The target was a DUF7053 domain-containing protein from the fungus Tulosesus angulatus, possibly just one domain of it. The site combined loops, helices and strand residues into a largely hydrophobic surface, and the binder was a 123-residue nanobody, numbered here sequentially along its chain. Every structure and binding verdict below was computed, not measured.

Target sequence: MAILTSSRNFTYESHIKAPVQEVIAFLQDAPSLASQSPVFISIHIHPDTSTTEPYWHVITERVPIVGSIETSTRIRVRFLPTAEGVSCTVRASLGVRMQTDYVVEEKSEGESLLKESTTMKASVFLINFTYPIMRDAHKTIIDSIAARAVQSGGLKL

Starting nanobody: QVQLQESGGGLVQAGGSLRVSCAASGRINKNIILAWFRQAPGKEREFLAAMFSSGLTNYGDSVRGRFTISRDYAKNSVDLQLDGLRPEDTAVYYCAAVDVSSLRSDDDDLVYWGQGTQVTVSS

The two are predicted to dock like this:
Amino acid sequence: MAILTSSRNFTYESHIKAPVQEVIAFLQDAPSLASQSPVFISIHIHPDTSTTEPYWHVITERVPIVGSIETSTRIRVRFLPTAEGVSCTVRASLGVRMQTDYVVEEKSEGESLLKESTTMKASVFLINFTYPIMRDAHKTIIDSIAARAVQSGGLKL
Amino acid sequence: QVQLQESGGGLVQAGGSLRVSCAASGRINKNIILAWFRQAPGKEREFLAAMFSSGLTNYGDSVRGRFTISRDYAKNSVDLQLDGLRPEDTAVYYCAAVDVSSLRSDDDDLVYWGQGTQVTVSS
Repeated sequence: MAILTSSRNFTYESHIKAPVQEVIAFLQDAPSLASQSPVFISIHIHPDTSTTEPYWHVITERVPIVGSIETSTRIRVRFLPTAEGVSCTVRASLGVRMQTDYVVEEKSEGESLLKESTTMKASVFLINFTYPIMRDAHKTIIDSIAARAVQSGGLKL
Repeated sequence: QVQLQESGGGLVQAGGSLRVSCAASGRINKNIILAWFRQAPGKEREFLAAMFSSGLTNYGDSVRGRFTISRDYAKNSVDLQLDGLRPEDTAVYYCAAVDVSSLRSDDDDLVYWGQGTQVTVSS
């Protein structure tokens, strides 16, 4: 194991008042999912990826300033559709790496349980600053999806 | 190139205190983090504390407020005050200088290590 890196993980879940297939479709639309983040600015498909594989996207985010360390506002994210949701792989500057799995379970007709499992790897120097920001942003994403589901139009794309 | 020399290790009784010091020389710029690690017998090297060029500090979970990092910018040194020492704190204590850009990889080619100083805590 690299002595200059550390890992953190968290899980979060929320009830979503929407059918399973509707939640899954929303999660698998990368702009729709990414825009739920409180730090989101923009998203586009990475120009070097082909249309034949899961695509990497470039997402621009608001990044907190940490002392004299320059933080990147651009990250690369791959959104891999799965049978139950989406698996997101994040590569960001300063060695930040994340793996987020979203899994949707049907609880009853019109009600779903959205689960997140996230692992973050970052430098031992930065992880205490970056992990709480990432964790809170991810919880906000799920809470935003839950709130949107009960609004007019719901999670329909 | 950064050169690092640790000092201040030794034998101390449990509950005691010790100060380890790291003199840094060579090119030190705003992108260099000065840090302390330790390696106990049979364990991996463990992060203890870091001082950024801004004066910002960060501590590893294991120190729980018992260790304090400080920096003398005029001497280009970083010290680690070790208080409330326990036998499990017995280790070789290493100073490191890390270029911020190297935080993007697991490669430690951009990390400069000191030779280490032994701290032994008797029960």

At the outset, target Phe125 sat among nanobody Ile33, Ala35, Phe37, Phe47, Ala50, Phe52, Val98 and Leu103. CDR2 covered target Asn128 and Phe129, while CDR3 reached the Leu94–Gly95 loop. Framework Arg45 and Trp113 rested against target Ile3, and Asp61 formed a salt bridge with target Arg8. Each step mutated the baseline, the best nanobody up to that point.

The first step, Asp109Pro, replaced a CDR3 residue with no steady target contact. It ranked worse, and the variant could not be placed confidently on the target. Proline restricts the backbone and removes an amide hydrogen, so it may have disturbed the loop's shape.

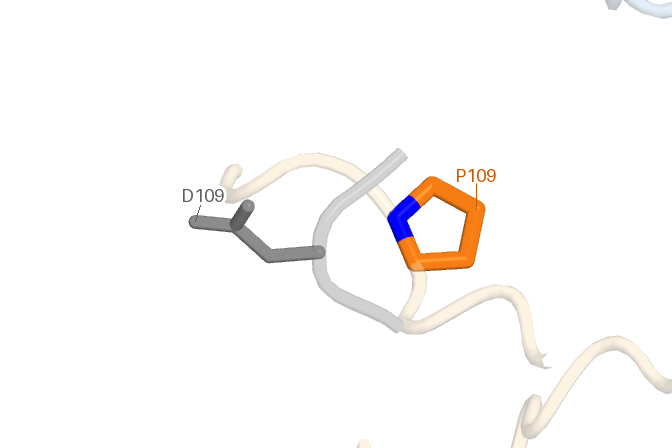
Asp109Pro overlaid on the baseline pose, with the old side chain gray and the new one orange; target residues, blue in the close-ups, are too distant to appear. Only one of the repeated predictions is pictured each time, with dashes for its possible hydrogen bonds; a bond that most other predictions lack is treated as absent in the text.

Leu103Ile altered a CDR3 residue that lay against target Phe125 and Leu126 and hydrogen-bonded to Gly95, backbone to backbone. Predicted binding was weaker, with no reliable pose. Isoleucine is just as hydrophobic but branches closer to the backbone, which suggests that shape mattered here.

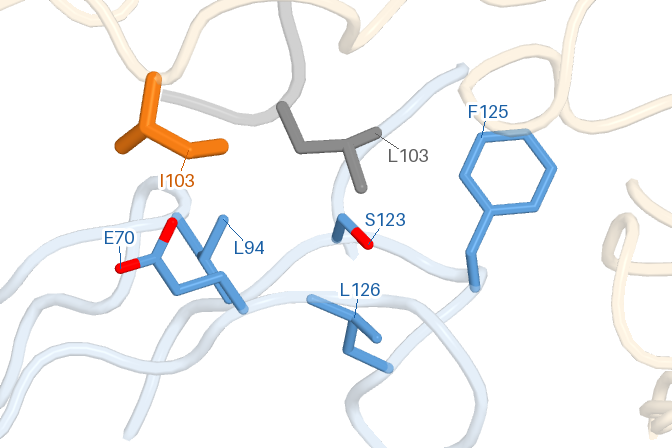
Leu103Ile overlaid on the baseline pose, with target Glu70, Leu94, Ser123, Phe125 and Leu126.

Phe52Leu/Asn58Phe changed CDR2. Phe52 had touched target Phe125, Leu126 and Phe129, while Asn58 had contacted Phe129 and hydrogen-bonded to Asn128 and the backbone of Val124 and Phe125. The pair underperformed badly in silico and gave no trustworthy pose. Losing the ring at 52 or crowding a polar spot at 58 could each have been responsible.

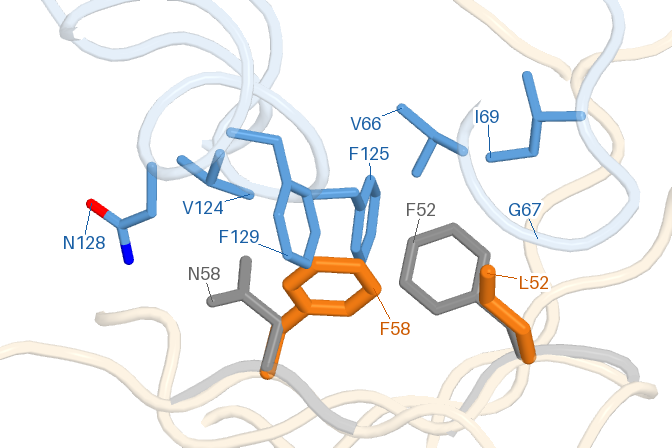
Phe52Leu/Asn58Phe overlaid on the baseline pose, with target residues including Val124, Phe125, Asn128 and Phe129.

Asn58Thr/Arg104Asn replaced that same hydrogen-bonding asparagine, along with a CDR3 arginine that leaned on target Leu94. This design ranked better and became the baseline. Thr58 nestled against target Phe125 and Phe129, Asn104 kept the Leu94 contact and added hydrogen bonds to the backbone of Leu94 and Gly95, and nanobody Leu103 now reached Leu94 too. Short polar side chains may suit these places, where exposed backbone adjoins hydrophobic groups, though neither mutation was tested alone.

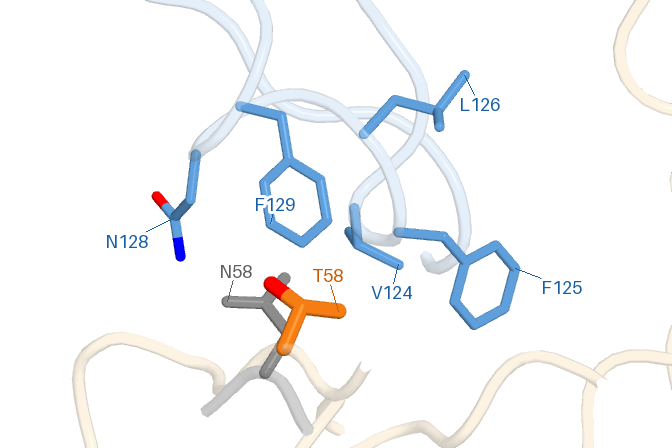
Asn58Thr beside target Val124, Phe125, Leu126, Asn128 and Phe129.

Next came Phe52Tyr/Leu103Tyr, at the ring over target Phe125, Leu126 and Phe129 and the leucine then touching Leu94, Ser123 and Phe125. The variant was predicted to bind far more weakly, and its placement was uncertain. Both mutations brought hydroxyls into hydrophobic surroundings, and the extra bulk at 103 may not have fitted.

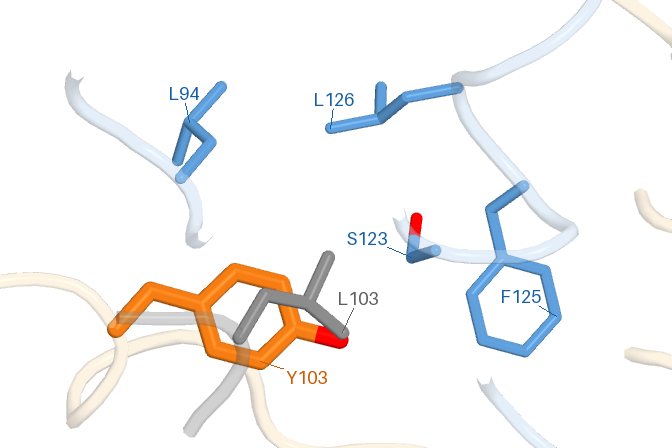
Leu103Tyr overlaid on the baseline pose, with target Leu94, Ser123, Phe125 and Leu126.

Ser53Trp enlarged a CDR2 residue that had no lasting hold on the target. It outperformed the baseline in silico and was carried forward. Trp53 made no steady contact either, while nanobody Leu103 lost touch with target Ser123 and Asn104 lost its bond to Gly95. The contacts do not explain the gain.

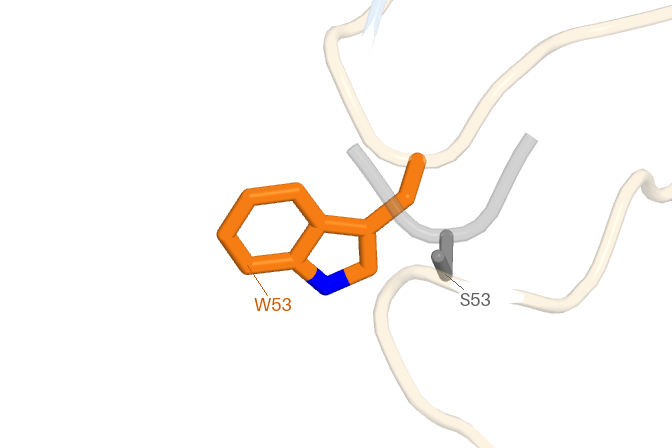
Ser53Trp, with no target residue near enough to draw.

Asp107Pro changed another CDR3 aspartate that stood clear of the target. It was predicted to be damaging, although Pro107 picked up a contact with target Leu4. Perhaps the backbone restriction or the lost charge cost more than that contact returned.

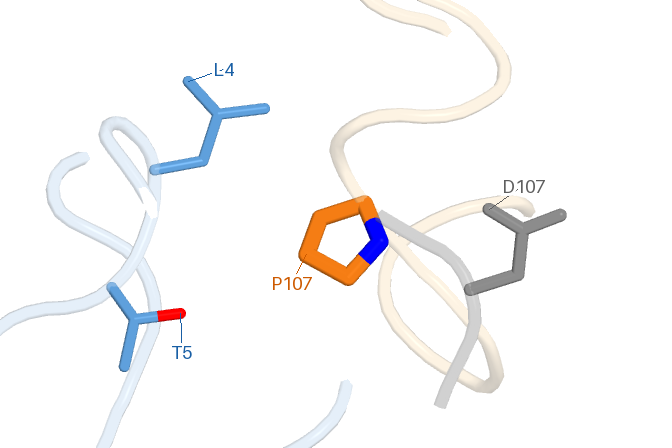
Asp107Pro near target Leu4 and Thr5, with the old binder overlaid on the new pose.

Val98Ile/Ser101Asp/Asn104Arg reworked CDR3, where Val98 touched target Phe125, Ser101 had no steady partner, and Asn104 lay against Leu94 and bonded to its backbone. The combination ranked far worse, leaving no dependable pose. Crowding of Phe125, the new charges or loss of the asparagine's hydrogen bond might all have contributed.

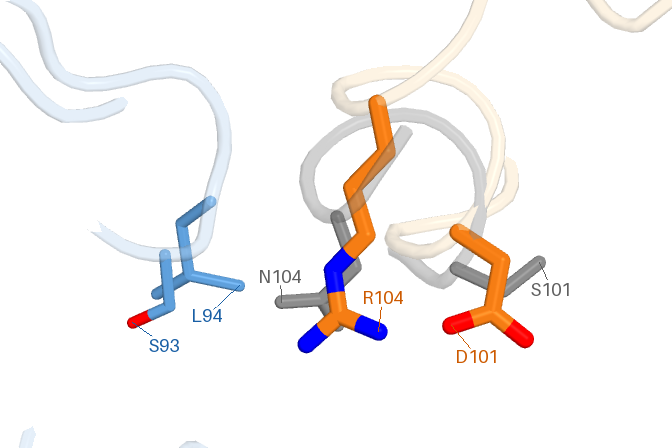
Ser101Asp and Asn104Arg overlaid on the baseline pose, with target Ser93 and Leu94.

In Ala50Val/Ser54Thr, both in CDR2, the alanine had sat against target Phe125 and the serine had only grazed Gly67. Predicted binding was much weaker, and no convincing arrangement emerged. Valine plausibly took up room that Phe125 needed, though the threonine cannot be excluded as a cause.

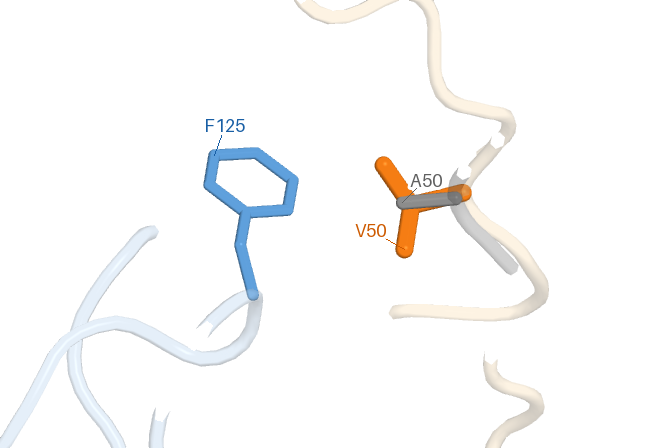
Ala50Val beside target Phe125.

Ser54Thr/Leu56Trp/Leu103Ile combined that serine mutation with changes to Leu56, which covered target Phe129, and Leu103, which touched Leu94 and Leu126 and bonded to Gly95. It underperformed by a wide margin in silico. Thr54 had no steady contact, Trp56 met Leu126 instead of Phe129, and Ile103 touched Leu94 and Phe125 but lacked the Gly95 bond. Nanobody Thr58 also lost a hydrogen bond it had by then formed with target Asn128. The larger and differently branched side chains seem to have shifted the fit, consistent with the earlier result for Leu103Ile alone.

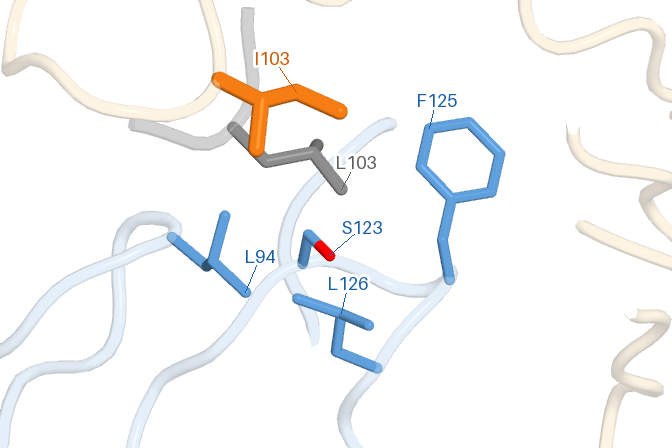
Leu103Ile among target Leu94, Ser123, Phe125 and Leu126.

Lys30Arg/Val100Ile/Ser101Leu altered one CDR1 and two CDR3 residues, none in steady contact with the target. The set was predicted to be advantageous and became the new baseline. Ile100 reached target Leu94 and nanobody Leu103 regained Ser123, while Arg30 and Leu101 stayed off the surface. Extra hydrophobic cover for Leu94 is an appealing explanation, but Val100Ile was never isolated.

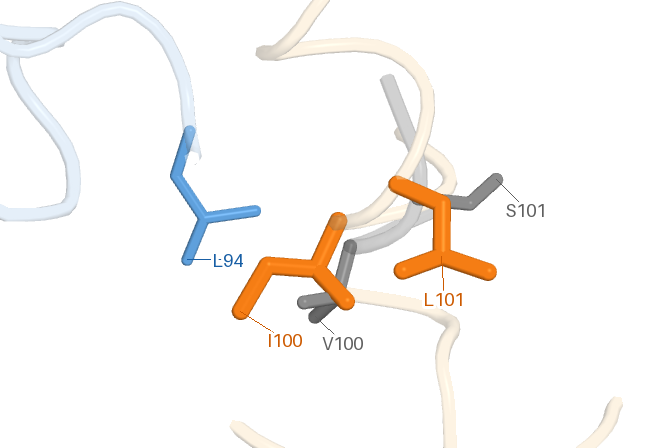
Val100Ile and Ser101Leu near target Leu94.

Ile33Trp/Ala50Trp substituted a CDR1 and a CDR2 residue that both bordered target Phe125. The design ranked much worse and had no credible pose. The two indoles probably filled the space that the target's ring had occupied.

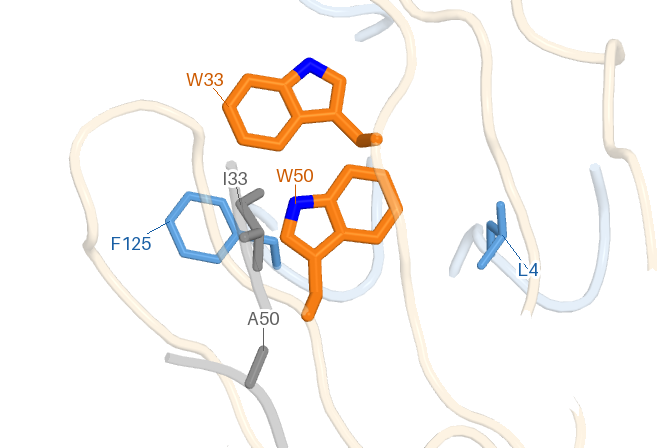
Ile33Trp/Ala50Trp with target Leu4 and Phe125.

Phe52Leu/Tyr59Lys revisited the ring spanning target Phe125, Leu126 and Phe129, together with a CDR2 tyrosine whose backbone bonded to Asn128. The pair was predicted to bind more weakly. Lys59 kept that bond, which needs no particular side chain, but Leu52 reached only Phe129. Nanobody Phe37 also lost target Phe125, and Arg45 lost Ile3. Leucine was likely too small to span the patch, although the lysine may have played a part.

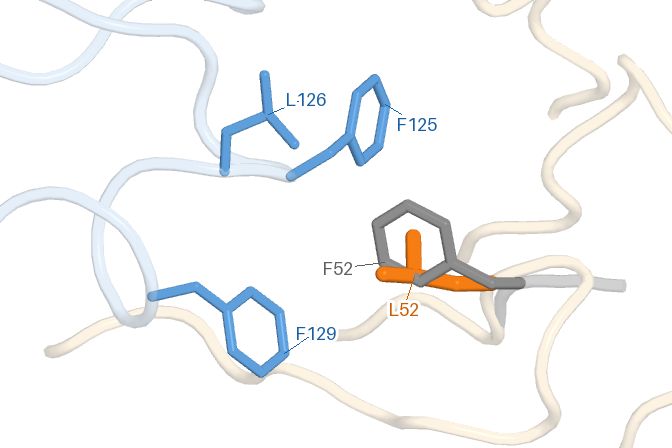
Phe52Leu with target Phe125, Leu126 and Phe129.

Asn29Thr changed a CDR1 residue lying away from the interface. It ranked about level with the baseline, which was retained. Thr29 found no steady partner either, as might be expected of a modest polar swap off the binding surface.

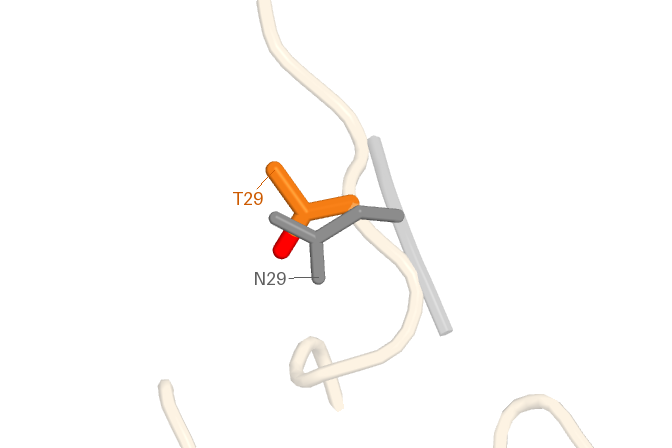
Asn29Thr, with no target residue within drawing range.

Asp108Glu lengthened a CDR3 side chain that rested on target Met1. It was predicted to be tolerated, without displacing the baseline. Glu108 gave up that contact, while nanobody Phe52 gained one with target Val66. Either the Met1 contact mattered little or the two changes offset each other.

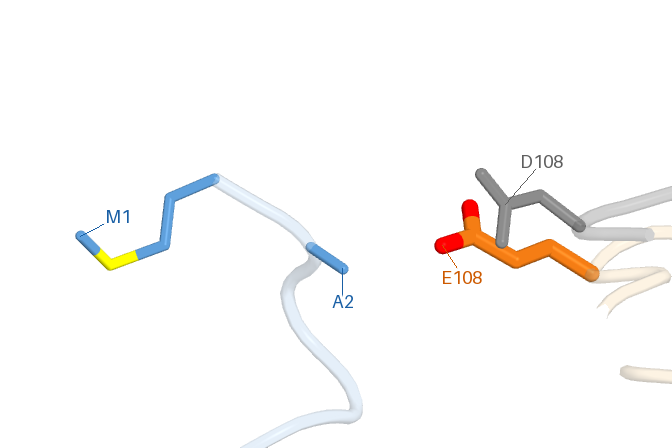
Asp108Glu near target Met1 and Ala2.

Ile33Val/Thr58Tyr/Asp108Asn changed the isoleucine bordering target Phe125, the threonine that touched Phe125 and Phe129 and bonded to Asn128, and the aspartate on Met1. Predicted binding was far weaker, and the pose was unresolved. As with Asn58Phe, a ring at 58 may have been too bulky, but both times other mutations came with it.

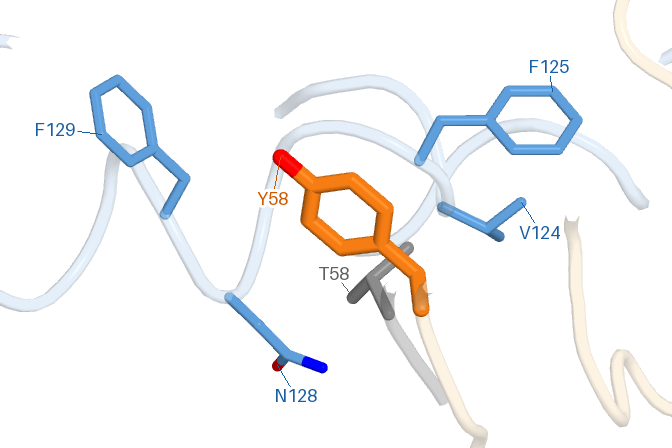
Thr58Tyr overlaid on the baseline pose, with target Val124, Phe125, Asn128 and Phe129.

The best design overall therefore carried Lys30Arg/Ser53Trp/Asn58Thr/Val100Ile/Ser101Leu/Arg104Asn. It ranked far better than the starting nanobody, and its predicted interface was moderately confident.

Final nanobody: QVQLQESGGGLVQAGGSLRVSCAASGRINRNIILAWFRQAPGKEREFLAAMFWSGLTTYGDSVRGRFTISRDYAKNSVDLQLDGLRPEDTAVYYCAAVDILSLNSDDDDLVYWGQGTQVTVSS

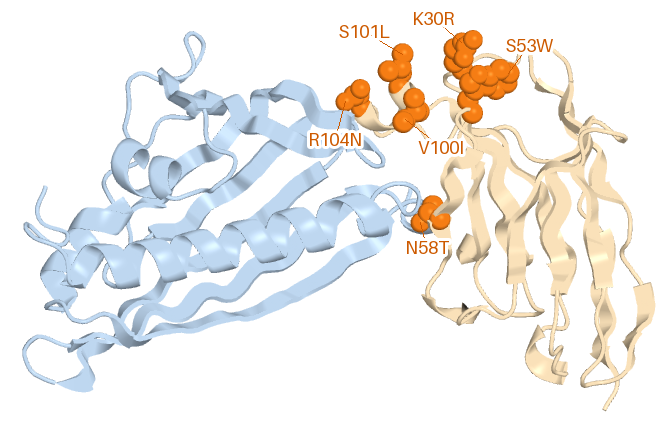
The whole final complex, with the target pale blue, the nanobody pale orange and the side chains that differ from the start as orange spheres.

Against this target, the predictions favored a snug hydrophobic pocket for Phe125, lined by nanobody Ile33, Ala35, Phe37, Phe47, Val98 and a small Ala50. They favored phenylalanine at 52 and leucine at 56 over target Phe129, with a compact polar threonine at 58 beside Asn128. At the target's Leu94–Gly95 loop, the preferred arrangement was leucine at 103 with its backbone hydrogen bond, a short hydrogen-bonding asparagine at 104 and an aliphatic isoleucine at 100. Framework contacts with target Ile3 and Arg8 persisted but were never probed, and Trp53 was favored for reasons that remained unclear.

The predictions argued against isoleucine at nanobody position 103 and proline at 107 or 109, each tested alone. On the less certain evidence of combined mutations, they also disfavored extra bulk around target Phe125, aromatic rings at nanobody positions 56, 58 or 103, and replacing Phe52 with leucine or tyrosine.